# Tuning a minibinder against methylmalonyl-CoA mutase

The target is bacterial methylmalonyl-CoA mutase, a vitamin B12-dependent enzyme, and the sequence here may cover just one domain.

Target sequence: MIEKKVKVLVAKPGMDIHERGVIVLCEALKNAGAEVVYTGLWQTAGMIASAALEEDVDAIAVSVLDGNLLTIFSGIVEELKNRGISDVPIVAGGIIQDEIKPALSDLGVTGFYGPKTPLYTITEHIFERATSKNRKEVRDE

The starting minibinder, 65 residues long: RVSLFTLNKEYGRYKILDDAFEFLEQDPSDDELRQWIADYVDGKYTADEVENAMLDIKEYMEYGF

Predicted starting complex, target first:
Amino acid sequence: MIEKKVKVLVAKPGMDIHERGVIVLCEALKNAGAEVVYTGLWQTAGMIASAALEEDVDAIAVSVLDGNLLTIFSGIVEELKNRGISDVPIVAGGIIQDEIKPALSDLGVTGFYGPKTPLYTITEHIFERATSKNRKEVRDE
Amino acid sequence: RVSLFTLNKEYGRYKILDDAFEFLEQDPSDDELRQWIADYVDGKYTADEVENAMLDIKEYMEYGF
Repeated sequence: MIEKKVKVLVAKPGMDIHERGVIVLCEALKNAGAEVVYTGLWQTAGMIASAALEEDVDAIAVSVLDGNLLTIFSGIVEELKNRGISDVPIVAGGIIQDEIKPALSDLGVTGFYGPKTPLYTITEHIFERATSKNRKEVRDE
Repeated sequence: RVSLFTLNKEYGRYKILDDAFEFLEQDPSDDELRQWIADYVDGKYTADEVENAMLDIKEYMEYGF
């Protein structure tokens, strides 16, 4: 039996240029033992879904501060679905209004992480989801 | 094609941020945070690296990831 390292896609869609926090998350994930694939800026939903398929990722962390979050995540989920990816956990980082969290959860987003959240809590949740034990359990921090 | 991420320093910004979290909740000034980071890394960072770590931490505390 070959044990596979957890691989996390970290993605930044839209025209958001706020990259410092996502790089910090990438550092935290790498230190926690993940293989991290960072997309860079300005990714379309299709680019994100293609990277997820190509790299065979175990989880997707989406960083977005600007734009219509519901539209962005709907696009990502649809493009993943088009590629046959339906049970890879997705978490969201940024400033996420409470009123849209139920709709994002219905799309399959299982974690919401705002500013001032200790990184170890985020990485622990991502690892838990990525190992397939609680992929659909929603957490809000 | 996307890139694999690698760590570049013993004290990554994630470690500084998590260890400084209680201090950060007190809303330190830039000078206070800069000094805290410089003391924490005990000479292992250049002044520019301390400044960049401070900026990374401040953006994370304001916007998250």

All structures and binding effects described here are computed estimates that only experiments could confirm.

The starting design rests on the target through three helices and both ends of its chain. Near the N-terminus, binder V2, S3, L4 and F5 lie along target residues E35 to T39. On helix 2, binder R13 and Y14 meet target E27, while L17, D18 and F21 follow the target segment from K116 to Y120. Helix 4 runs past target H18 and R20, and the binder's terminal F65 sits among target L25, A92, Y113 and I122.

Each candidate is made from, and compared with, the best design so far, called the working design.

## 1. R13E and L55D

For the R13E and L55D candidate, we'd expect weaker binding than the starting design's. Binder R13 originally forms a salt bridge with target E27, and binder L55 leans against target R20. With both turned acidic, the binder has no reliable placement, so neither substitution can be singled out as the cause.

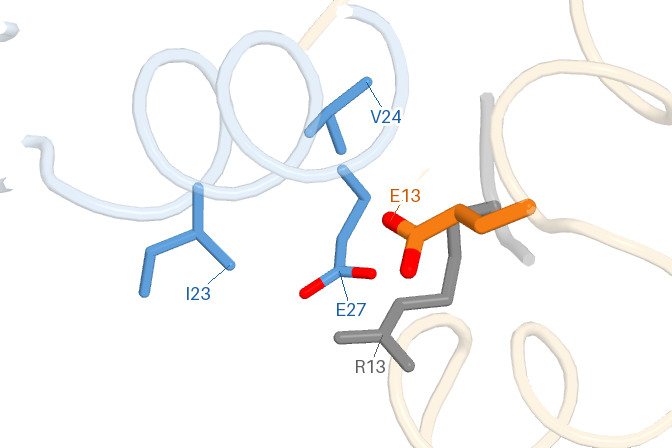
R13E near target I23, V24 and E27, with the old side chain in gray, the new one in orange and target residues in blue. Throughout, dashed lines are the polar contacts of just the one model drawn; the description keeps to bonds found in a majority of the models.

## 2. F21W and E62R

Computationally, the binder carrying F21W and E62R binds comparably to the working design. The larger tryptophan covers the same target residues as the phenylalanine, K116, T117 and P118, while binder position 62 only grazes target I95 and P115 with either charge. Elsewhere, binder Y60 gains contact with target V24, and binder D18 lets go of target L119 and Y120. These changes may offset each other, and neither substitution is kept.

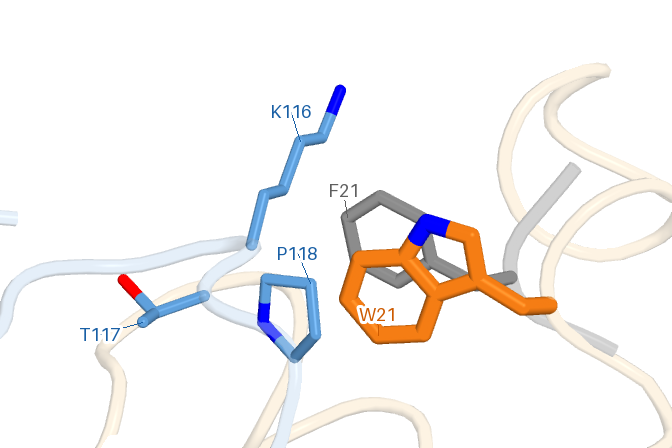
F21W beside target K116, T117 and P118.

## 3. Y60D and E62F

With Y60D and E62F, affinity is predicted to fall sharply. Binder Y60, on helix 4, lies against target G21, T117 and L119 and hydrogen bonds to the T117 backbone. Aspartate is short and charged, a poor stand-in for that ring. Since binder E62 hardly reaches the target, losing the tyrosine is the likelier cause, though the candidate's pose is too uncertain to confirm it.

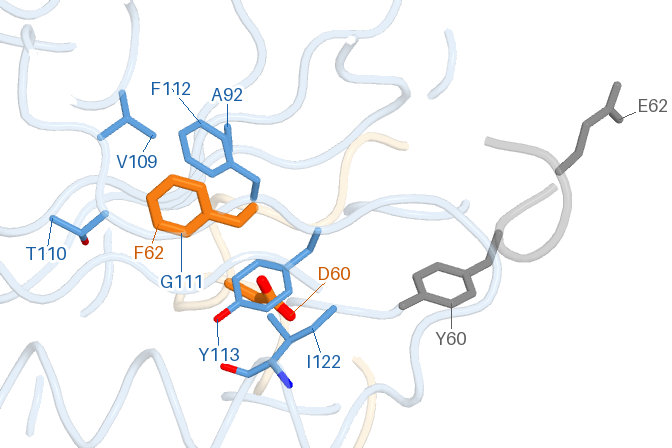
Y60D and E62F laid onto the working design's pose, with target residues including A92, F112, Y113 and I122.

## 4. Y60R and F65Q

The thing to know about Y60R with F65Q is that the pair greatly weakens the modelled interaction. Two binder rings give way to flexible polar side chains: Y60 beside target T117 and L119, and F65 in the largely nonpolar pocket around target L25, A92 and I122. No convincing bound arrangement emerges. Lost hydrophobic packing is a plausible reason, but each position's share is unknown.

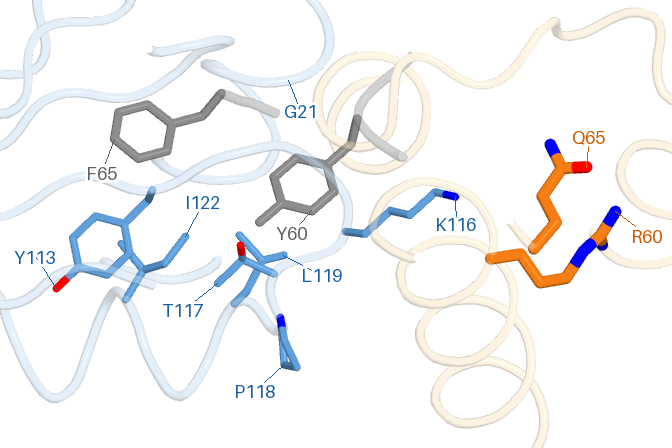
F65Q and Y60R laid onto the working design's pose, near target G21, Y113, T117, L119 and I122.

## 5. Y14D and N52R

In the prediction, Y14D and N52R render the binder less sticky toward the target. Binder Y14 rests on the target helix bearing E27, A28 and N31, and hydrogen bonds to N31. Aspartate removes that ring, while N52R adds positive charge at a position skimming target R20. Either could be costly, but the new contacts can't be assigned with confidence.

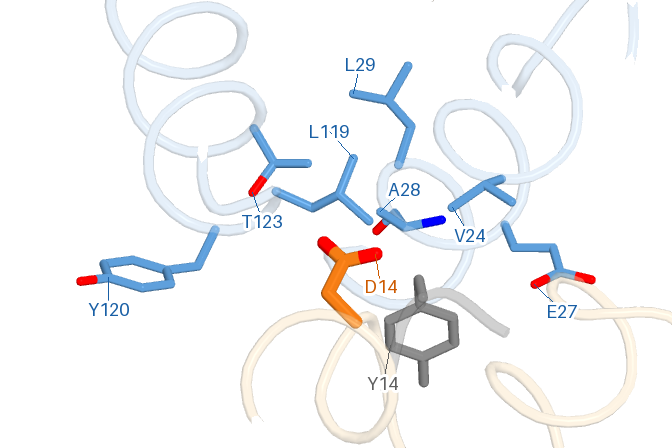
Y14D laid onto the working design's pose, near target V24, E27, A28, L119 and Y120.

## 6. R1Y and Y60H

For R1Y with Y60H, we'd expect binding to be weaker than the working design's. Binder R1 has no lasting contact to lose, which points suspicion at position 60. Histidine keeps a ring there, but a smaller, more polar one that may not reproduce tyrosine's packing or its bond to the target T117 backbone. The pose is unresolved, and the starting sequence remains the working design.

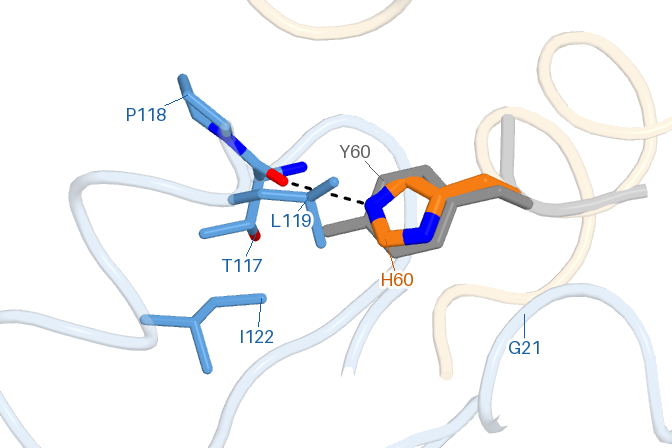
Y60H among target G21, T117, P118, L119 and I122.

## 7. R13E and Y14E

Computationally, the binder carrying R13E and Y14E binds far more favorably than the working design. The pose shifts, and both helix 2 positions leave target E27. Binder E13 now lies against target P118 and L119 and hydrogen bonds to the backbone of L119 and Y120. Binder E14 touches target P118 and hydrogen bonds to Y120.

Target L119 and Y120 begin a helix, where exposed backbone NH groups tend to welcome a carboxylate, which may explain the gain. The binder's N-terminal region rearranges too: its V2 leaves target V37 and T39, its S3 bonds to target E27, and its L4 meets target V24.

R13E also appears in the unsuccessful first candidate, so its value seems to depend on the accompanying change. Both glutamates enter the working design.

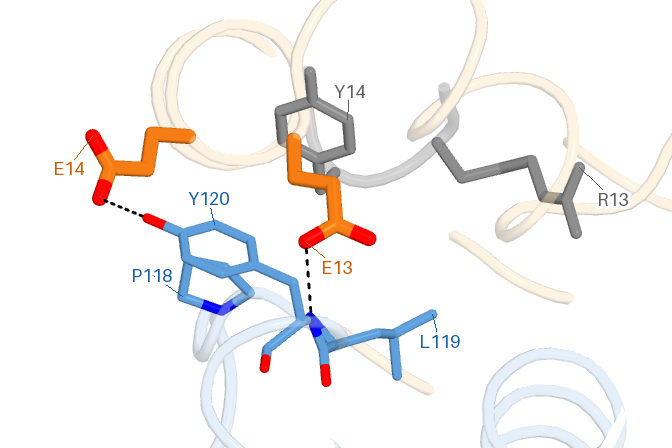
Y14E and R13E beside target P118, L119 and Y120, with the old binder laid onto the new pose.

## 8. L4M and E59Q

With L4M and E59Q, affinity is expected to drop steeply. Binder M4 keeps leucine's contact with target V24 and adds L119. Binder Q59, like the glutamate, touches target H18 and R20 and bonds to the backbone of E19 and R20. Binder E13 does lose contact with target P118, but these changes hardly explain so large a drop. One possibility is that a neutral amide holds that backbone less well than a carboxylate.

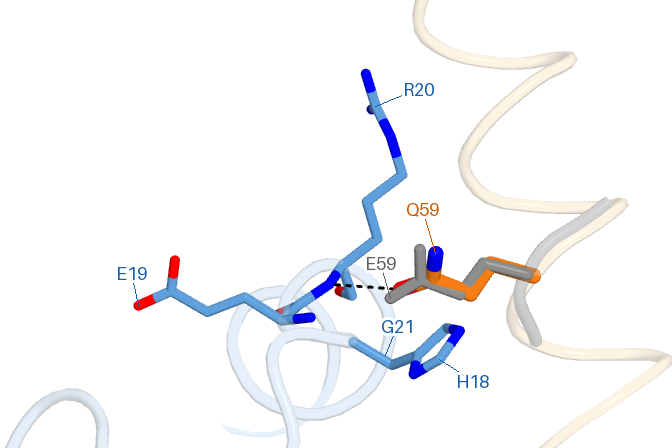
E59Q beside target H18, E19, R20 and G21.

## 9. E13Q and L55I

Together, E13Q and L55I greatly weaken the predicted interaction. Glutamine removes the charge that binder E13 presents to the backbone of target L119 and Y120. Isoleucine puts a beta-branched residue, less suited to helices than leucine, at a binder position next to target R20. Without a trustworthy pose, both remain possible explanations.

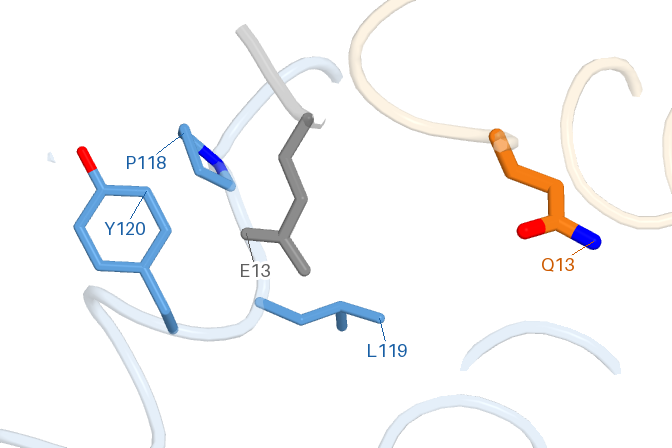
E13Q laid onto the working design's pose, beside target P118, L119 and Y120.

## 10. E14D and M61I

As modelled, E14D and M61I make the binder less sticky. The shorter binder D14 still touches target P118 but loses the hydrogen bond to Y120. Binder I61 gives up methionine's contact with target K116 and only brushes P115. Binder E13 also loses its hold on target P118 and L119. The cost may come from this general loosening, which can't be pinned on either substitution alone.

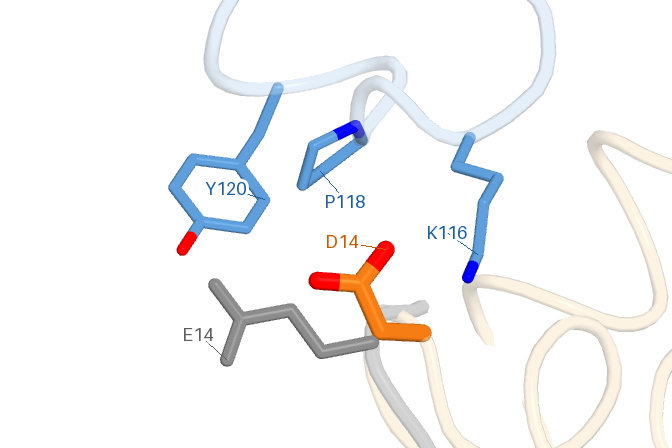
E14D near target K116, P118 and Y120.

## 11. F5H and L17S

For the F5H and L17S candidate, we'd expect much weaker binding. In the working design, binder F5 on helix 1 spreads across target E27, A28, N31 and L119, while binder L17 on helix 2 meets target K116 and P118. Both replacements are smaller and more polar, so two helices probably lose packing at once, although no dependable pose is available to show it.

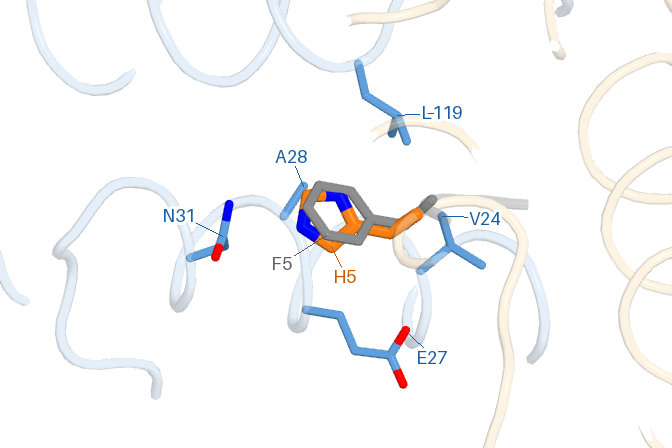
F5H near target V24, E27, A28, N31 and L119.

## 12. E13F and E59S

Computationally, the binder carrying E13F and E59S binds far less favorably than the working design. Binder F13 has no side-chain acceptor for the backbone of target L119 and Y120, and finds no stable contact. Binder S59 still touches target R20 but loses H18 and the backbone bonds to E19 and R20. Binder E14's bond to target Y120 goes too. Removing carboxylates from two separate backbone sites likely accounts for the loss.

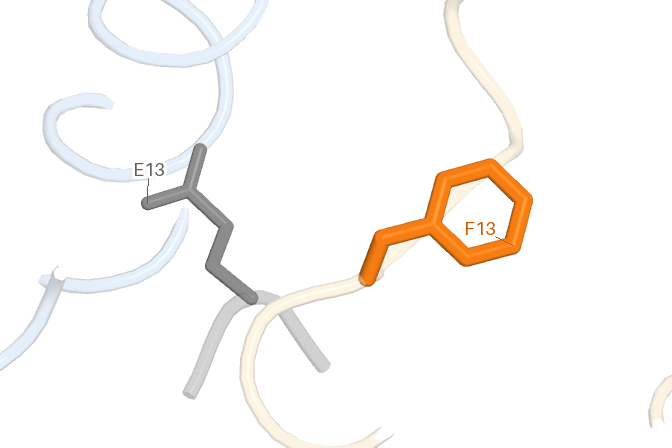
E13F with the old binder laid onto the new pose, and no target residue close enough to draw.

## 13. N8L and F21D

With N8L and F21D, affinity is predicted to rise substantially. On helix 1, binder N8 scarcely reaches target L119, whereas L8 settles against it, leucine to leucine. On helix 2, binder D21 keeps phenylalanine's contact with target K116 and adds a salt bridge. Binder K9 also gains packing against target N31.

Each new side chain suits its partner's chemistry, so both may contribute, though neither is tested alone. Both join E13 and E14 in the working design.

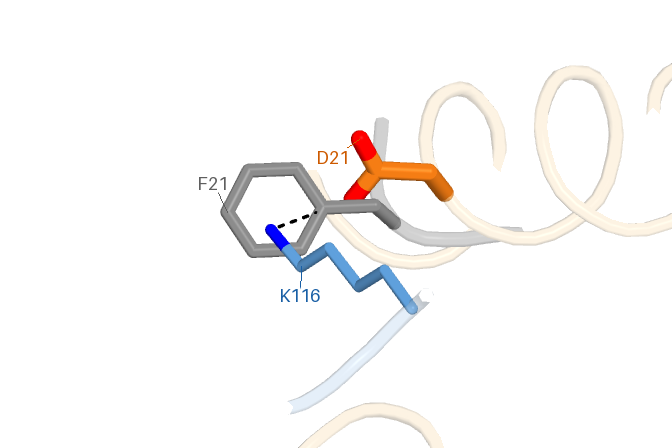
F21D beside target K116.

## 14. F5S and F65Y

The thing to know about F5S with F65Y is that it severely weakens the computed interaction. Binder S5 only skims target E27, A28 and N31, which F5 covers, and binder K9 loses its grip on target N31. Binder Y65 stays in the pocket and adds a hydrogen bond to the target G93 backbone, but loses contact with target V22, A61 and Y113. That bond and a new salt bridge from binder R1 to target E27 apparently can't repay the lost packing.

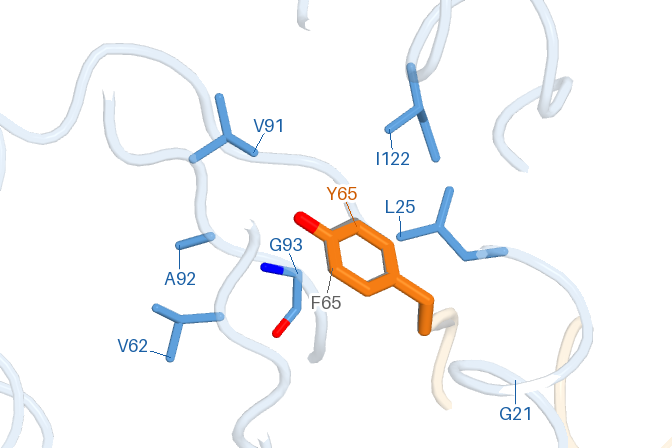
F65Y among target residues including G21, L25, A92, G93 and I122.

## 15. E14D and E59D

In the prediction, E14D and E59D leave the binder about as sticky as before. This time binder D14 keeps both the packing and the hydrogen bond with target Y120. Binder D59 stays against target R20 but loses H18 and the bonds to the E19 and R20 backbone. Set beside the glutamine and serine candidates, this suggests that charge at position 59 may matter more than those bonds. The working design keeps its glutamates.

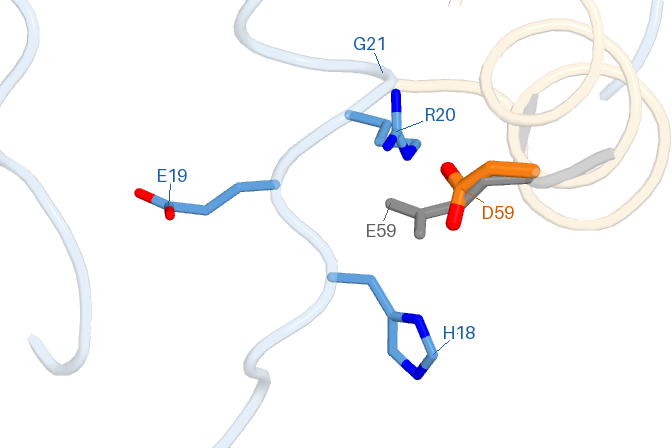
E59D near target H18, E19, R20 and G21.

## 16. E13F and F65Y

For E13F with F65Y, we'd expect binding to be far weaker than the working design's. The binder loses the carboxylate that bonds to target L119 and Y120, and its terminal ring gains a hydroxyl that may fit the mostly nonpolar pocket poorly. The candidate can't be placed reliably. Each substitution also appears in another much weaker candidate, but never alone.

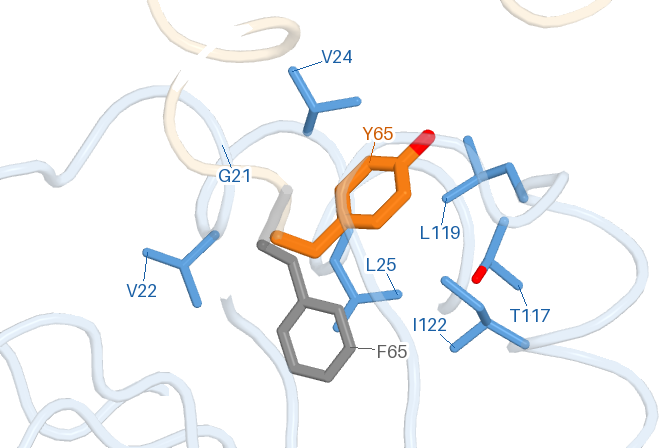
F65Y with target residues including G21, V22, L25, L119 and I122.

## What this target wants from a binder

The best design is candidate 13, which carries N8L, R13E, Y14E and F21D. Its interface is modelled with confidence, and it is predicted to bind far better than the starting design.

Final sequence: RVSLFTLLKEYGEEKILDDADEFLEQDPSDDELRQWIADYVDGKYTADEVENAMLDIKEYMEYGF

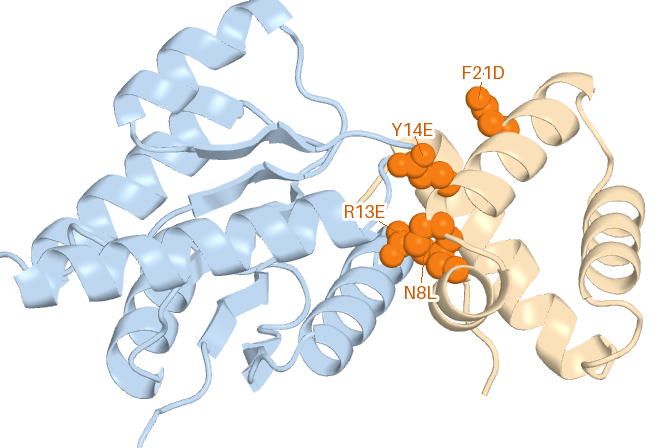
The final complex, with the target in pale blue, the binder in pale orange and side chains that differ from the start as orange spheres.

The predictions favor acidic binder residues at specific sites: E13 at the backbone of target L119 and Y120, an acid at 14 beside target Y120, and D21 opposite target K116. Around target R20, they favor retaining binder D56's salt bridge and a negative charge at position 59.

They also favor hydrophobic packing, with binder F65 in the target's L25, A92 and I122 pocket, Y60 against target T117 and L119, and F5 over target A28. Binder leucines at 8, 17 and 55 meet target L119, P118 and R20, respectively.

Because the substitutions come in pairs, advice on any single position is an inference. On that basis, the predictions argue against neutralizing binder E13 or E59, and against replacing the rings at binder positions 5, 60 and 65 with smaller or more polar side chains.